The target was a bacterial DUF3368 domain-containing protein, with the sequence: MSIKRIIINSSPLIVLFKSKQAELLPQLFKEIIVPEGVFTEVTSAGEDDAASRQLPSVSWIQVVKITAVTPEVAAWDLGLGESQVLSLALETLDCAAIVDDRAARRCGQSLGITTIGTGGLLVLAKRRGIILSVSPGIQALRDAGLWLSDTLVNLLKQQAGE

The starting design was an 87-residue minibinder: QDIDLDGYSDEELRRAIRRLRRYIERYRANKERLRRALNGEMTPEEAIYNEGMGSEEEIREILQDTINEEARAERLLRRAQRRLRQR

The predicted pose of the binder on its target:
Amino acid sequence: MSIKRIIINSSPLIVLFKSKQAELLPQLFKEIIVPEGVFTEVTSAGEDDAASRQLPSVSWIQVVKITAVTPEVAAWDLGLGESQVLSLALETLDCAAIVDDRAARRCGQSLGITTIGTGGLLVLAKRRGIILSVSPGIQALRDAGLWLSDTLVNLLKQQAGE
Amino acid sequence: QDIDLDGYSDEELRRAIRRLRRYIERYRANKERLRRALNGEMTPEEAIYNEGMGSEEEIREILQDTINEEARAERLLRRAQRRLRQR
Repeated sequence: MSIKRIIINSSPLIVLFKSKQAELLPQLFKEIIVPEGVFTEVTSAGEDDAASRQLPSVSWIQVVKITAVTPEVAAWDLGLGESQVLSLALETLDCAAIVDDRAARRCGQSLGITTIGTGGLLVLAKRRGIILSVSPGIQALRDAGLWLSDTLVNLLKQQAGE
Repeated sequence: QDIDLDGYSDEELRRAIRRLRRYIERYRANKERLRRALNGEMTPEEAIYNEGMGSEEEIREILQDTINEEARAERLLRRAQRRLRQR
């Protein structure tokens, strides 16, 4: 399975920029799609936020308008960004949705959407030879404010062979 | 939370029926994918993309979610079909 197109939510973007790991995205994927609601949410967070300052100037994103959240996604009462990510993923061939929240992940997985969390991006990067180890990157994600349970951290390290 | 069909026109009901049939098919296909995963038919990379798919317990949770969502869609489909017949 070689996913080249992703649709990414606010939380992964925020923590990837804050942890100085956002450049992994264009190394892993050819198309990085940001729904309009996600873009607005990230860029409205204020000038002290790394993602708010940097996202408008990167060359590797595609901001996409979405006019409606799919009723099957809406039934899960997710955040706007998550709802837009999953709704767009339902209409996008050969893509993955990057979402961290458990409810968003379960919604997507129940609809047959390929999902991945921010930590999983590090595992992919190691397996493709882009980084040497996931452990420092995982710690940087936690330091940037991403809540990762010890159970999930152990799973990520196992998947990475660490 | 079922969709309120009382205000739907005939055309809106027909569109809803077509859409619900698409999603029911999607849920059924997903159940087959998840059952294949329970039988060990998942690559290491597939497991990374669908976090928890390397755990039988999490695959079963997602399978149950899929079953529940399919059942909800089927109930709504039957309601939409019934309401269209009454017109």

The binder met the target with three helices. Helix 1 lay across target Glu72, Leu90 and the stretch from Gln109 to Gly112. Helix 2 reached target Thr114 to Ile116 and a nonpolar patch around Val123 and Leu124, while helix 3 faced the basic target residues Arg102 and Arg106. Every structure and every effect on binding was computed from a predicted interface rather than measured.

## Variant 1: N30M

Engineered into the starting design, the first incumbent, N30M loosened predicted binding greatly. Asn30, in binder helix 1, had hydrogen-bonded to the backbone of target Gln109 and Ser110. Methionine still rested against target Gly112, but its side chain cannot donate such bonds, which probably explained the loss.

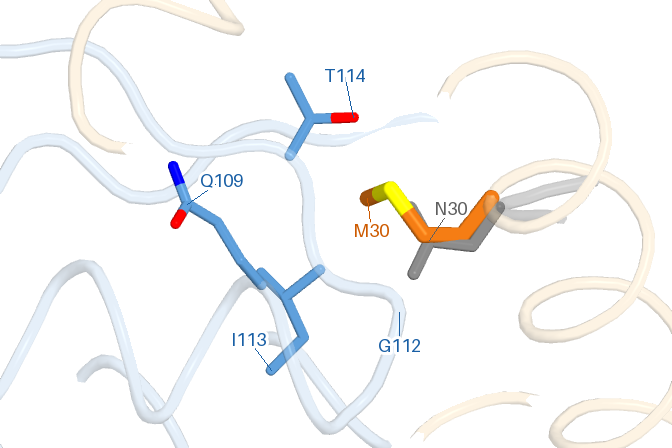
N30M near target Gln109 and Gly112, with the old binder laid onto the new pose (old side chain gray, new orange, target residues blue). The close-ups each come from a single predicted structure, whose polar contacts are dashed; only those that persist from model to model count as bonds in the text.

## Variant 2: N30Y, E46R, N50K

Set against the incumbent, N30Y with E46R and N50K was at a predicted disadvantage. Binder Tyr30 lacked the asparagine's hydrogen bonds, Arg46 left target Met1, and Lys50 traded bonds to the target Thr115 backbone for contact with Gln159. The pose also shifted, and no single substitution could be blamed.

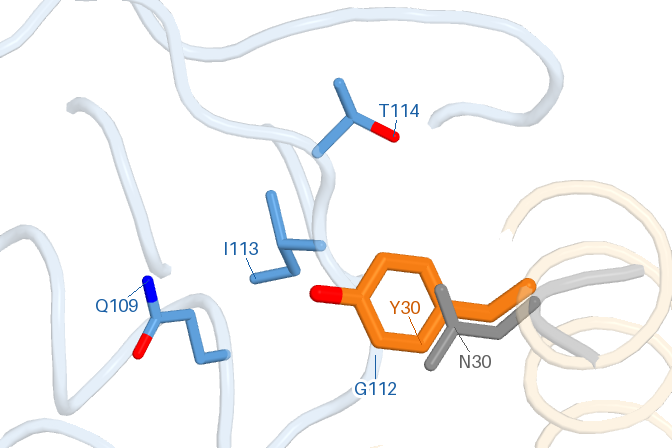
N30Y near target Gly112 and Ile113, with the old binder laid onto the new pose.

## Variant 3: Y27R

Y27R in helix 1 produced looser modelled binding than the incumbent's. The tyrosine had lain against target Ser110 and Leu111, whereas arginine offered a hydrogen bond to the Ser110 backbone. That polar contact apparently could not replace an aromatic ring covering a leucine.

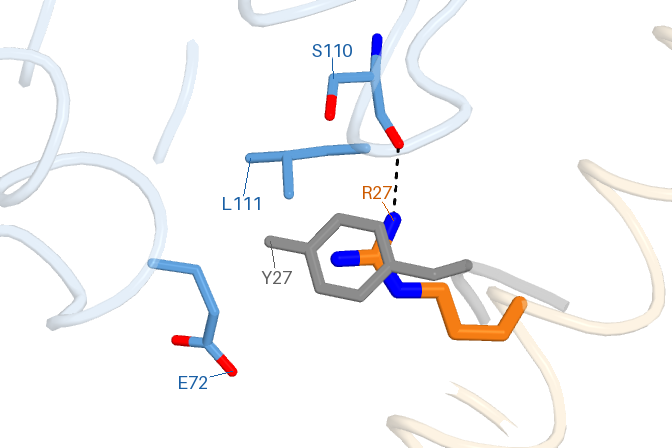
Y27R beside target Ser110 and Leu111.

## Variant 4: R19F, Y23I, Y49E

For R19F, Y23I and Y49E together, the prediction was weakened binding. Binder Phe19 gave up a salt bridge to target Glu72, and Ile23 retained only target Leu90 and Leu111. In helix 2, Glu49 merely grazed a largely nonpolar surface where tyrosine had contacted target Ile3, Ile116 and Leu124. Any of these losses could have contributed.

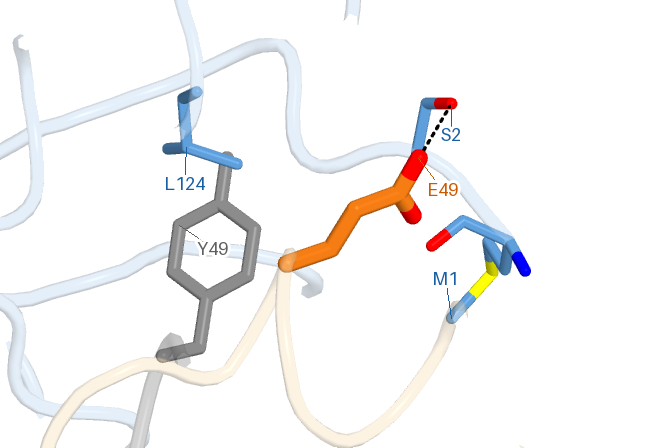
Y49E near target Met1 and Leu124, with the old binder superimposed on the new pose.

## Variant 5: N30E, R33G, E58K

Incorporating N30E, R33G and E58K was predicted to reduce affinity sharply. The binder could not be placed reliably, so its new contacts were unknown. Of the three original residues, only Asn30 had engaged the target firmly, making its replacement a plausible but unproven cause.

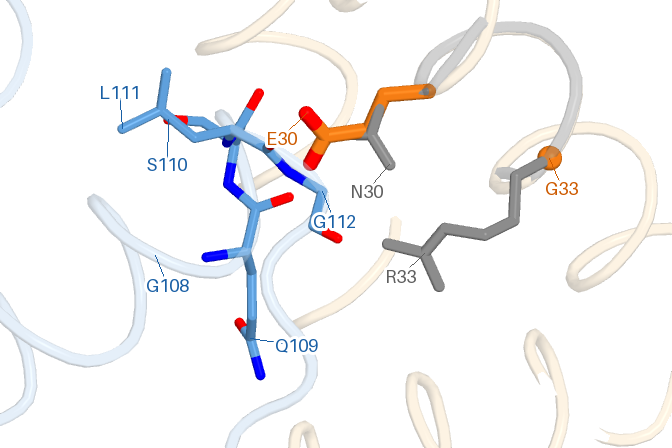
N30E and R33G near target Gly108 to Gly112, with the variant laid onto the earlier pose.

## Variant 6: I62W

Introduced into helix 3, I62W loosened computed binding severely. The isoleucine had fitted against target Arg106 and Gln109. With tryptophan no dependable pose emerged, perhaps because the large ring did not fit there.

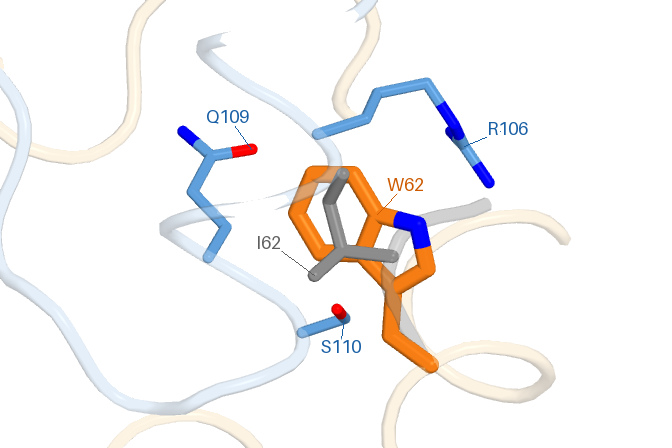
I62W beside target Arg106, Gln109 and Ser110.

## Variant 7: Y23T, I62L, T66H

Against Y23T, I62L and T66H, the incumbent held a large predicted advantage. The short binder Thr23 lost the tyrosine's contacts with target Thr70, Glu72, Leu90 and Leu111, and Leu62 exchanged target Arg106 for Ser110. A new hydrogen bond from binder His66 to the target Ser110 backbone evidently did not compensate.

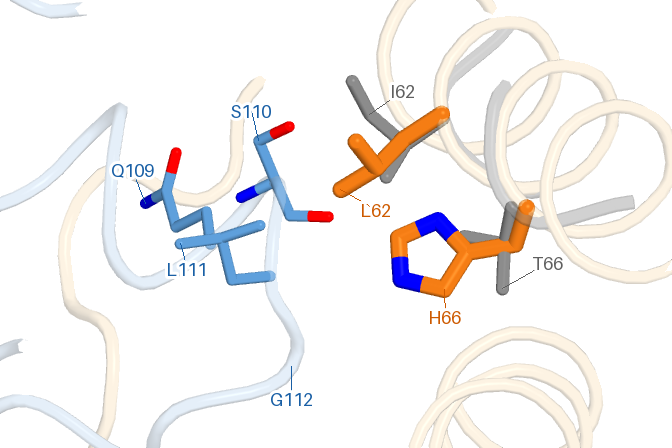
I62L and T66H near target Gln109 and Ser110, with the old binder laid onto the new pose.

## Variant 8: Y49G, E51I, E69A

Y49G, E51I and E69A produced roughly equivalent predicted binding, and the incumbent stayed. Binder Gly49 surrendered the tyrosine's packing and Ala69 left target Trp76, but the pose shifted and loop residue Ile51 took over target Gly120 and Val123 from binder Ile48. Gains and losses may have cancelled.

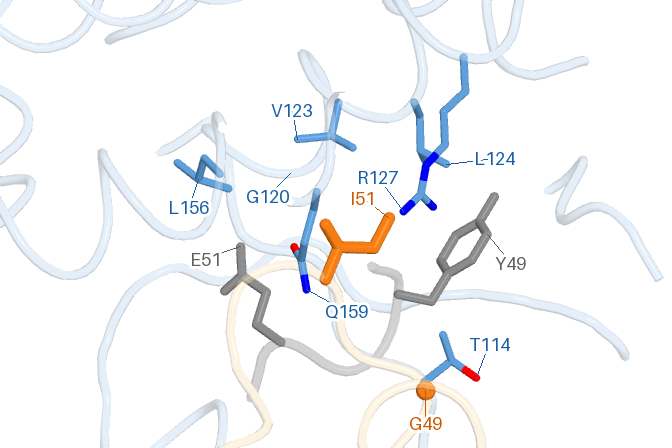
E51I and Y49G near target Thr114, Gly120, Val123 and Leu124.

## Variant 9: I62N

For I62N, the computed result was much weaker binding. The asparagine hydrogen-bonded to target Gln109 but lost contact with Arg106. Taken with the tryptophan variant, this suggested a need for a compact nonpolar group against the aliphatic stems of those target side chains.

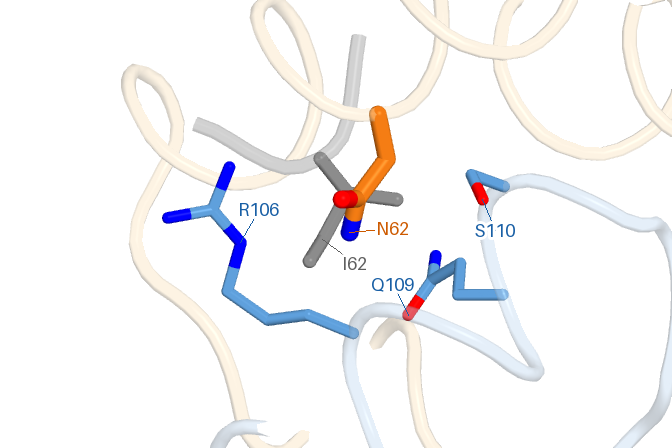
I62N beside target Arg106 and Gln109.

## Variant 10: Y27T

Incorporating Y27T reduced predicted affinity. Threonine made no lasting target contact, and the salt bridge from binder Asp65 to target Arg106 disappeared, as it had with Y27R. Both results pointed to the value of the ring against target Ser110 and Leu111.

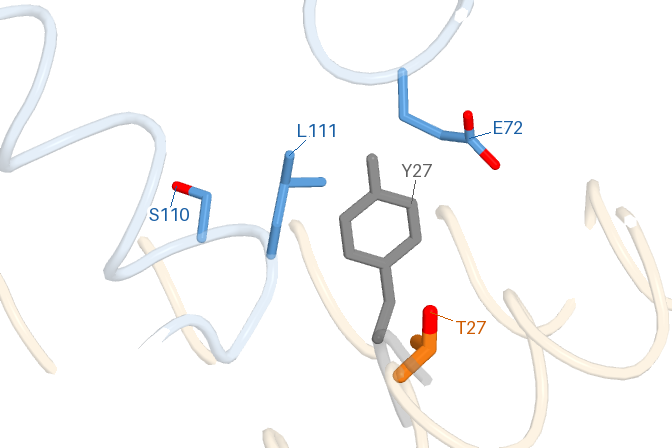
Y27T beside target Ser110 and Leu111.

## Variant 11: E61K

Built into helix 3, E61K loosened modelled binding markedly. The glutamate had formed a salt bridge with target Arg102, while lysine only brushed Arg106. Reversing the charge probably replaced attraction with repulsion at this basic patch.

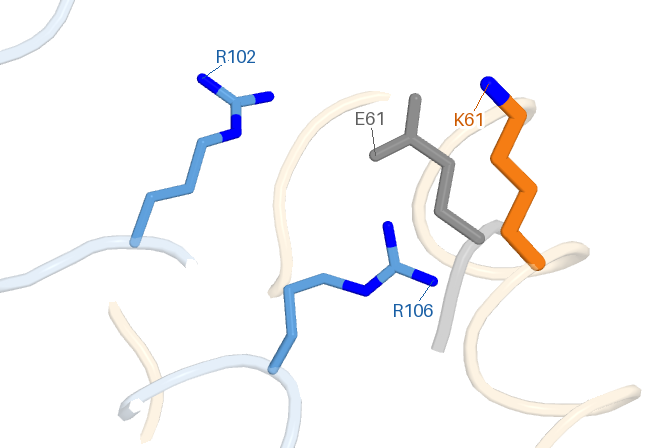
E61K near target Arg102 and Arg106.

## Variant 12: P44E, Y49W, T66F

Comparing P44E, Y49W and T66F with the incumbent, the prediction strongly favored the incumbent. Binder Glu44 gained a salt bridge to target Arg127, Trp49 kept much of the tyrosine's packing without its hydrogen bonds, and Phe66 covered target Ser110 to Gly112. Helix 1, however, lost contacts with target Glu72 and Leu90, so the added bulk may have unsettled the wider interface.

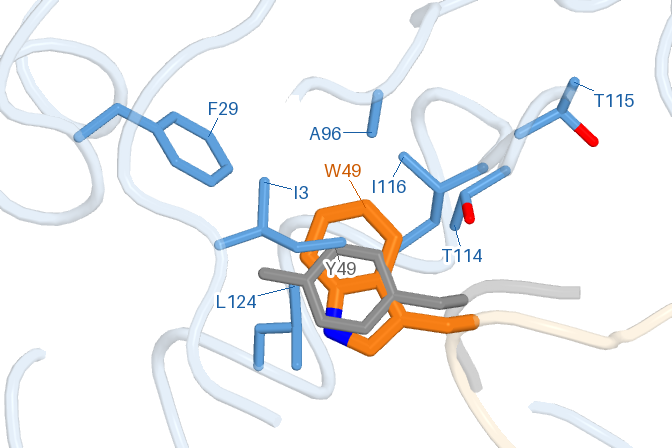
Y49W among target Ile3, Phe29, Ile116 and Leu124.

## Variant 13: R72W

R72W in helix 3 produced tighter predicted binding, and the variant became the incumbent. Local contacts did not explain this: arginine had skimmed target Ala75, and tryptophan only skimmed target Glu72. The benefit may have been indirect, since binder Tyr23 reached target Glu91 and binder Arg26 bonded to the target Ala89 backbone, although binder Arg19 lost its salt bridge.

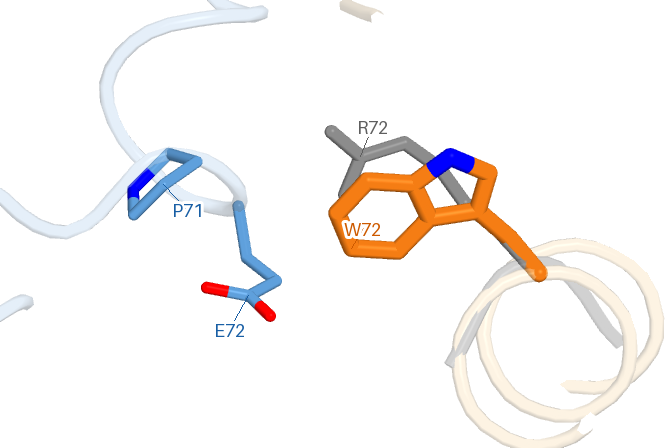
R72W near target Pro71 and Glu72, with the old binder superimposed on the new pose.

## Variant 14: Y23H, Y49S, N50M

For Y23H, Y49S and N50M, added to R72W, the prediction was improved binding, and all were carried forward. Binder His23 kept the contact with target Leu90 and the hydrogen bond to Glu91, and added a bond to Glu72. Binder Ser49 exchanged nonpolar packing for hydrogen bonds to target Gln109 and the Thr115 backbone. Binder Met50 settled against Gln109, which the incumbent's asparagine had scarcely reached. Better polar pairing was a plausible cause, though no substitution was tested alone.

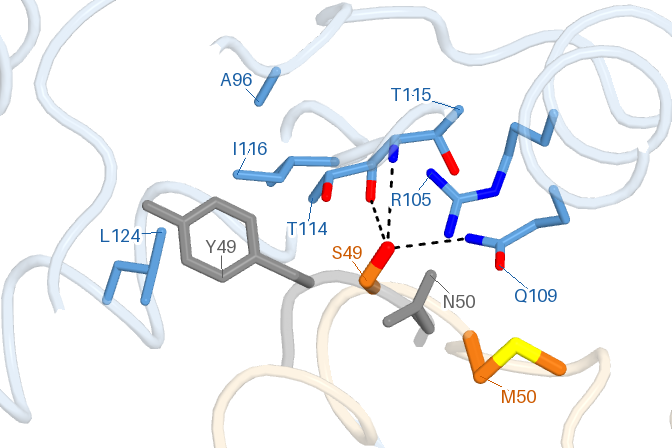
Y49S and N50M near target Arg105, Gln109 and Thr115.

## Variant 15: N30L, E51V, W72M

Incorporating N30L, E51V and W72M into the new incumbent was predicted to cut affinity steeply, and no reliable pose remained. The substitutions removed the binder Asn30 amide that bonded to the target Gln109 backbone, the Glu51 charge now paired with target Arg105, and the Trp72 ring now resting on target Glu72. Their effects could not be separated.

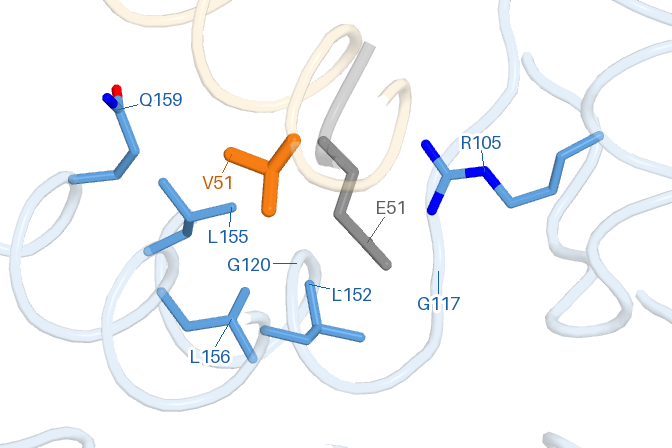
E51V near target Arg105 and Leu152.

## Variant 16: D6E, A47R, E51I

Engineered into the incumbent, D6E, A47R and E51I roughly preserved predicted binding and were not retained. Binder position 6 made no steady contact in either form, and Arg47 leaned on target Gln159 in place of a backbone hydrogen bond. Binder Ile51 traded the salt bridge with target Arg105 for a backbone hydrogen bond and packing against target Leu155, Leu156 and Gln159, in what seemed an even exchange overall.

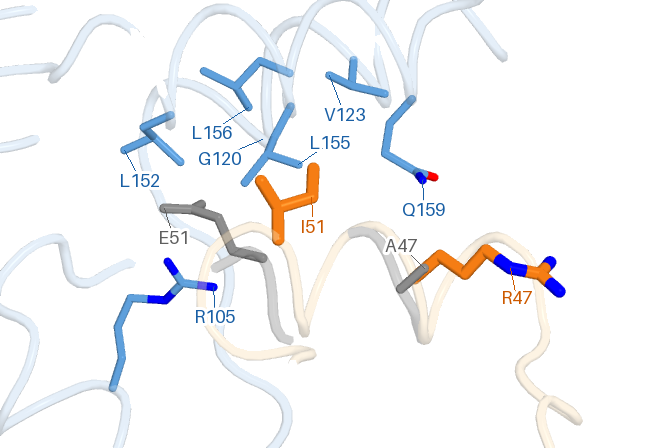
E51I and A47R near target Arg105, Leu155 and Gln159.

## The final design

The best design was variant 14, carrying Y23H, Y49S, N50M and R72W, with predicted binding far better than at the start: QDIDLDGYSDEELRRAIRRLRRHIERYRANKERLRRALNGEMTPEEAISMEGMGSEEEIREILQDTINEEAWAERLLRRAQRRLRQR

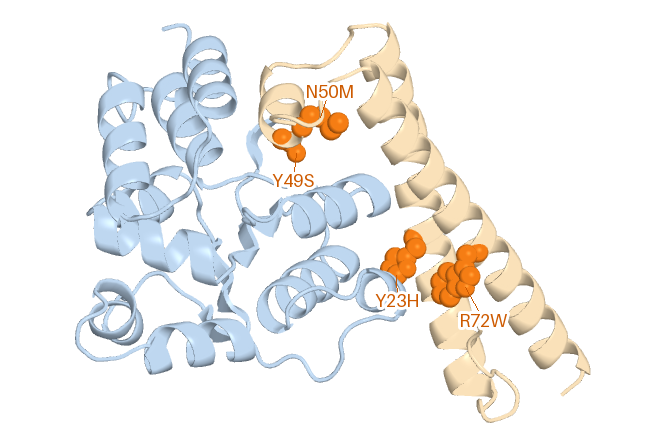
The final complex, with the target pale blue, the binder pale orange and the substituted side chains as orange spheres.

The predictions favored a binder anchored around target Gln109 to Gly112 and the neighboring arginines. Single substitutions gave the clearest guidance on binder residues: Asn30 to hydrogen-bond with the target backbone, aromatic Tyr27 over target Leu111, compact nonpolar Ile62 against target Arg106 and Gln109, and acidic Glu61 facing the basic patch. Tryptophan was preferred to arginine at binder position 72, for uncertain reasons.

Binder His23, Ser49 and Met50 were favored as a set, engaging target Glu72, Glu91, Gln109 and Thr115, while binder Ile48 covered target Val123 and Leu124. Position 51 accepted isoleucine alongside other changes. The predictions disfavored replacing Asn30, removing the ring at 27, placing a positive charge at 61, and putting a bulky or polar side chain at 62.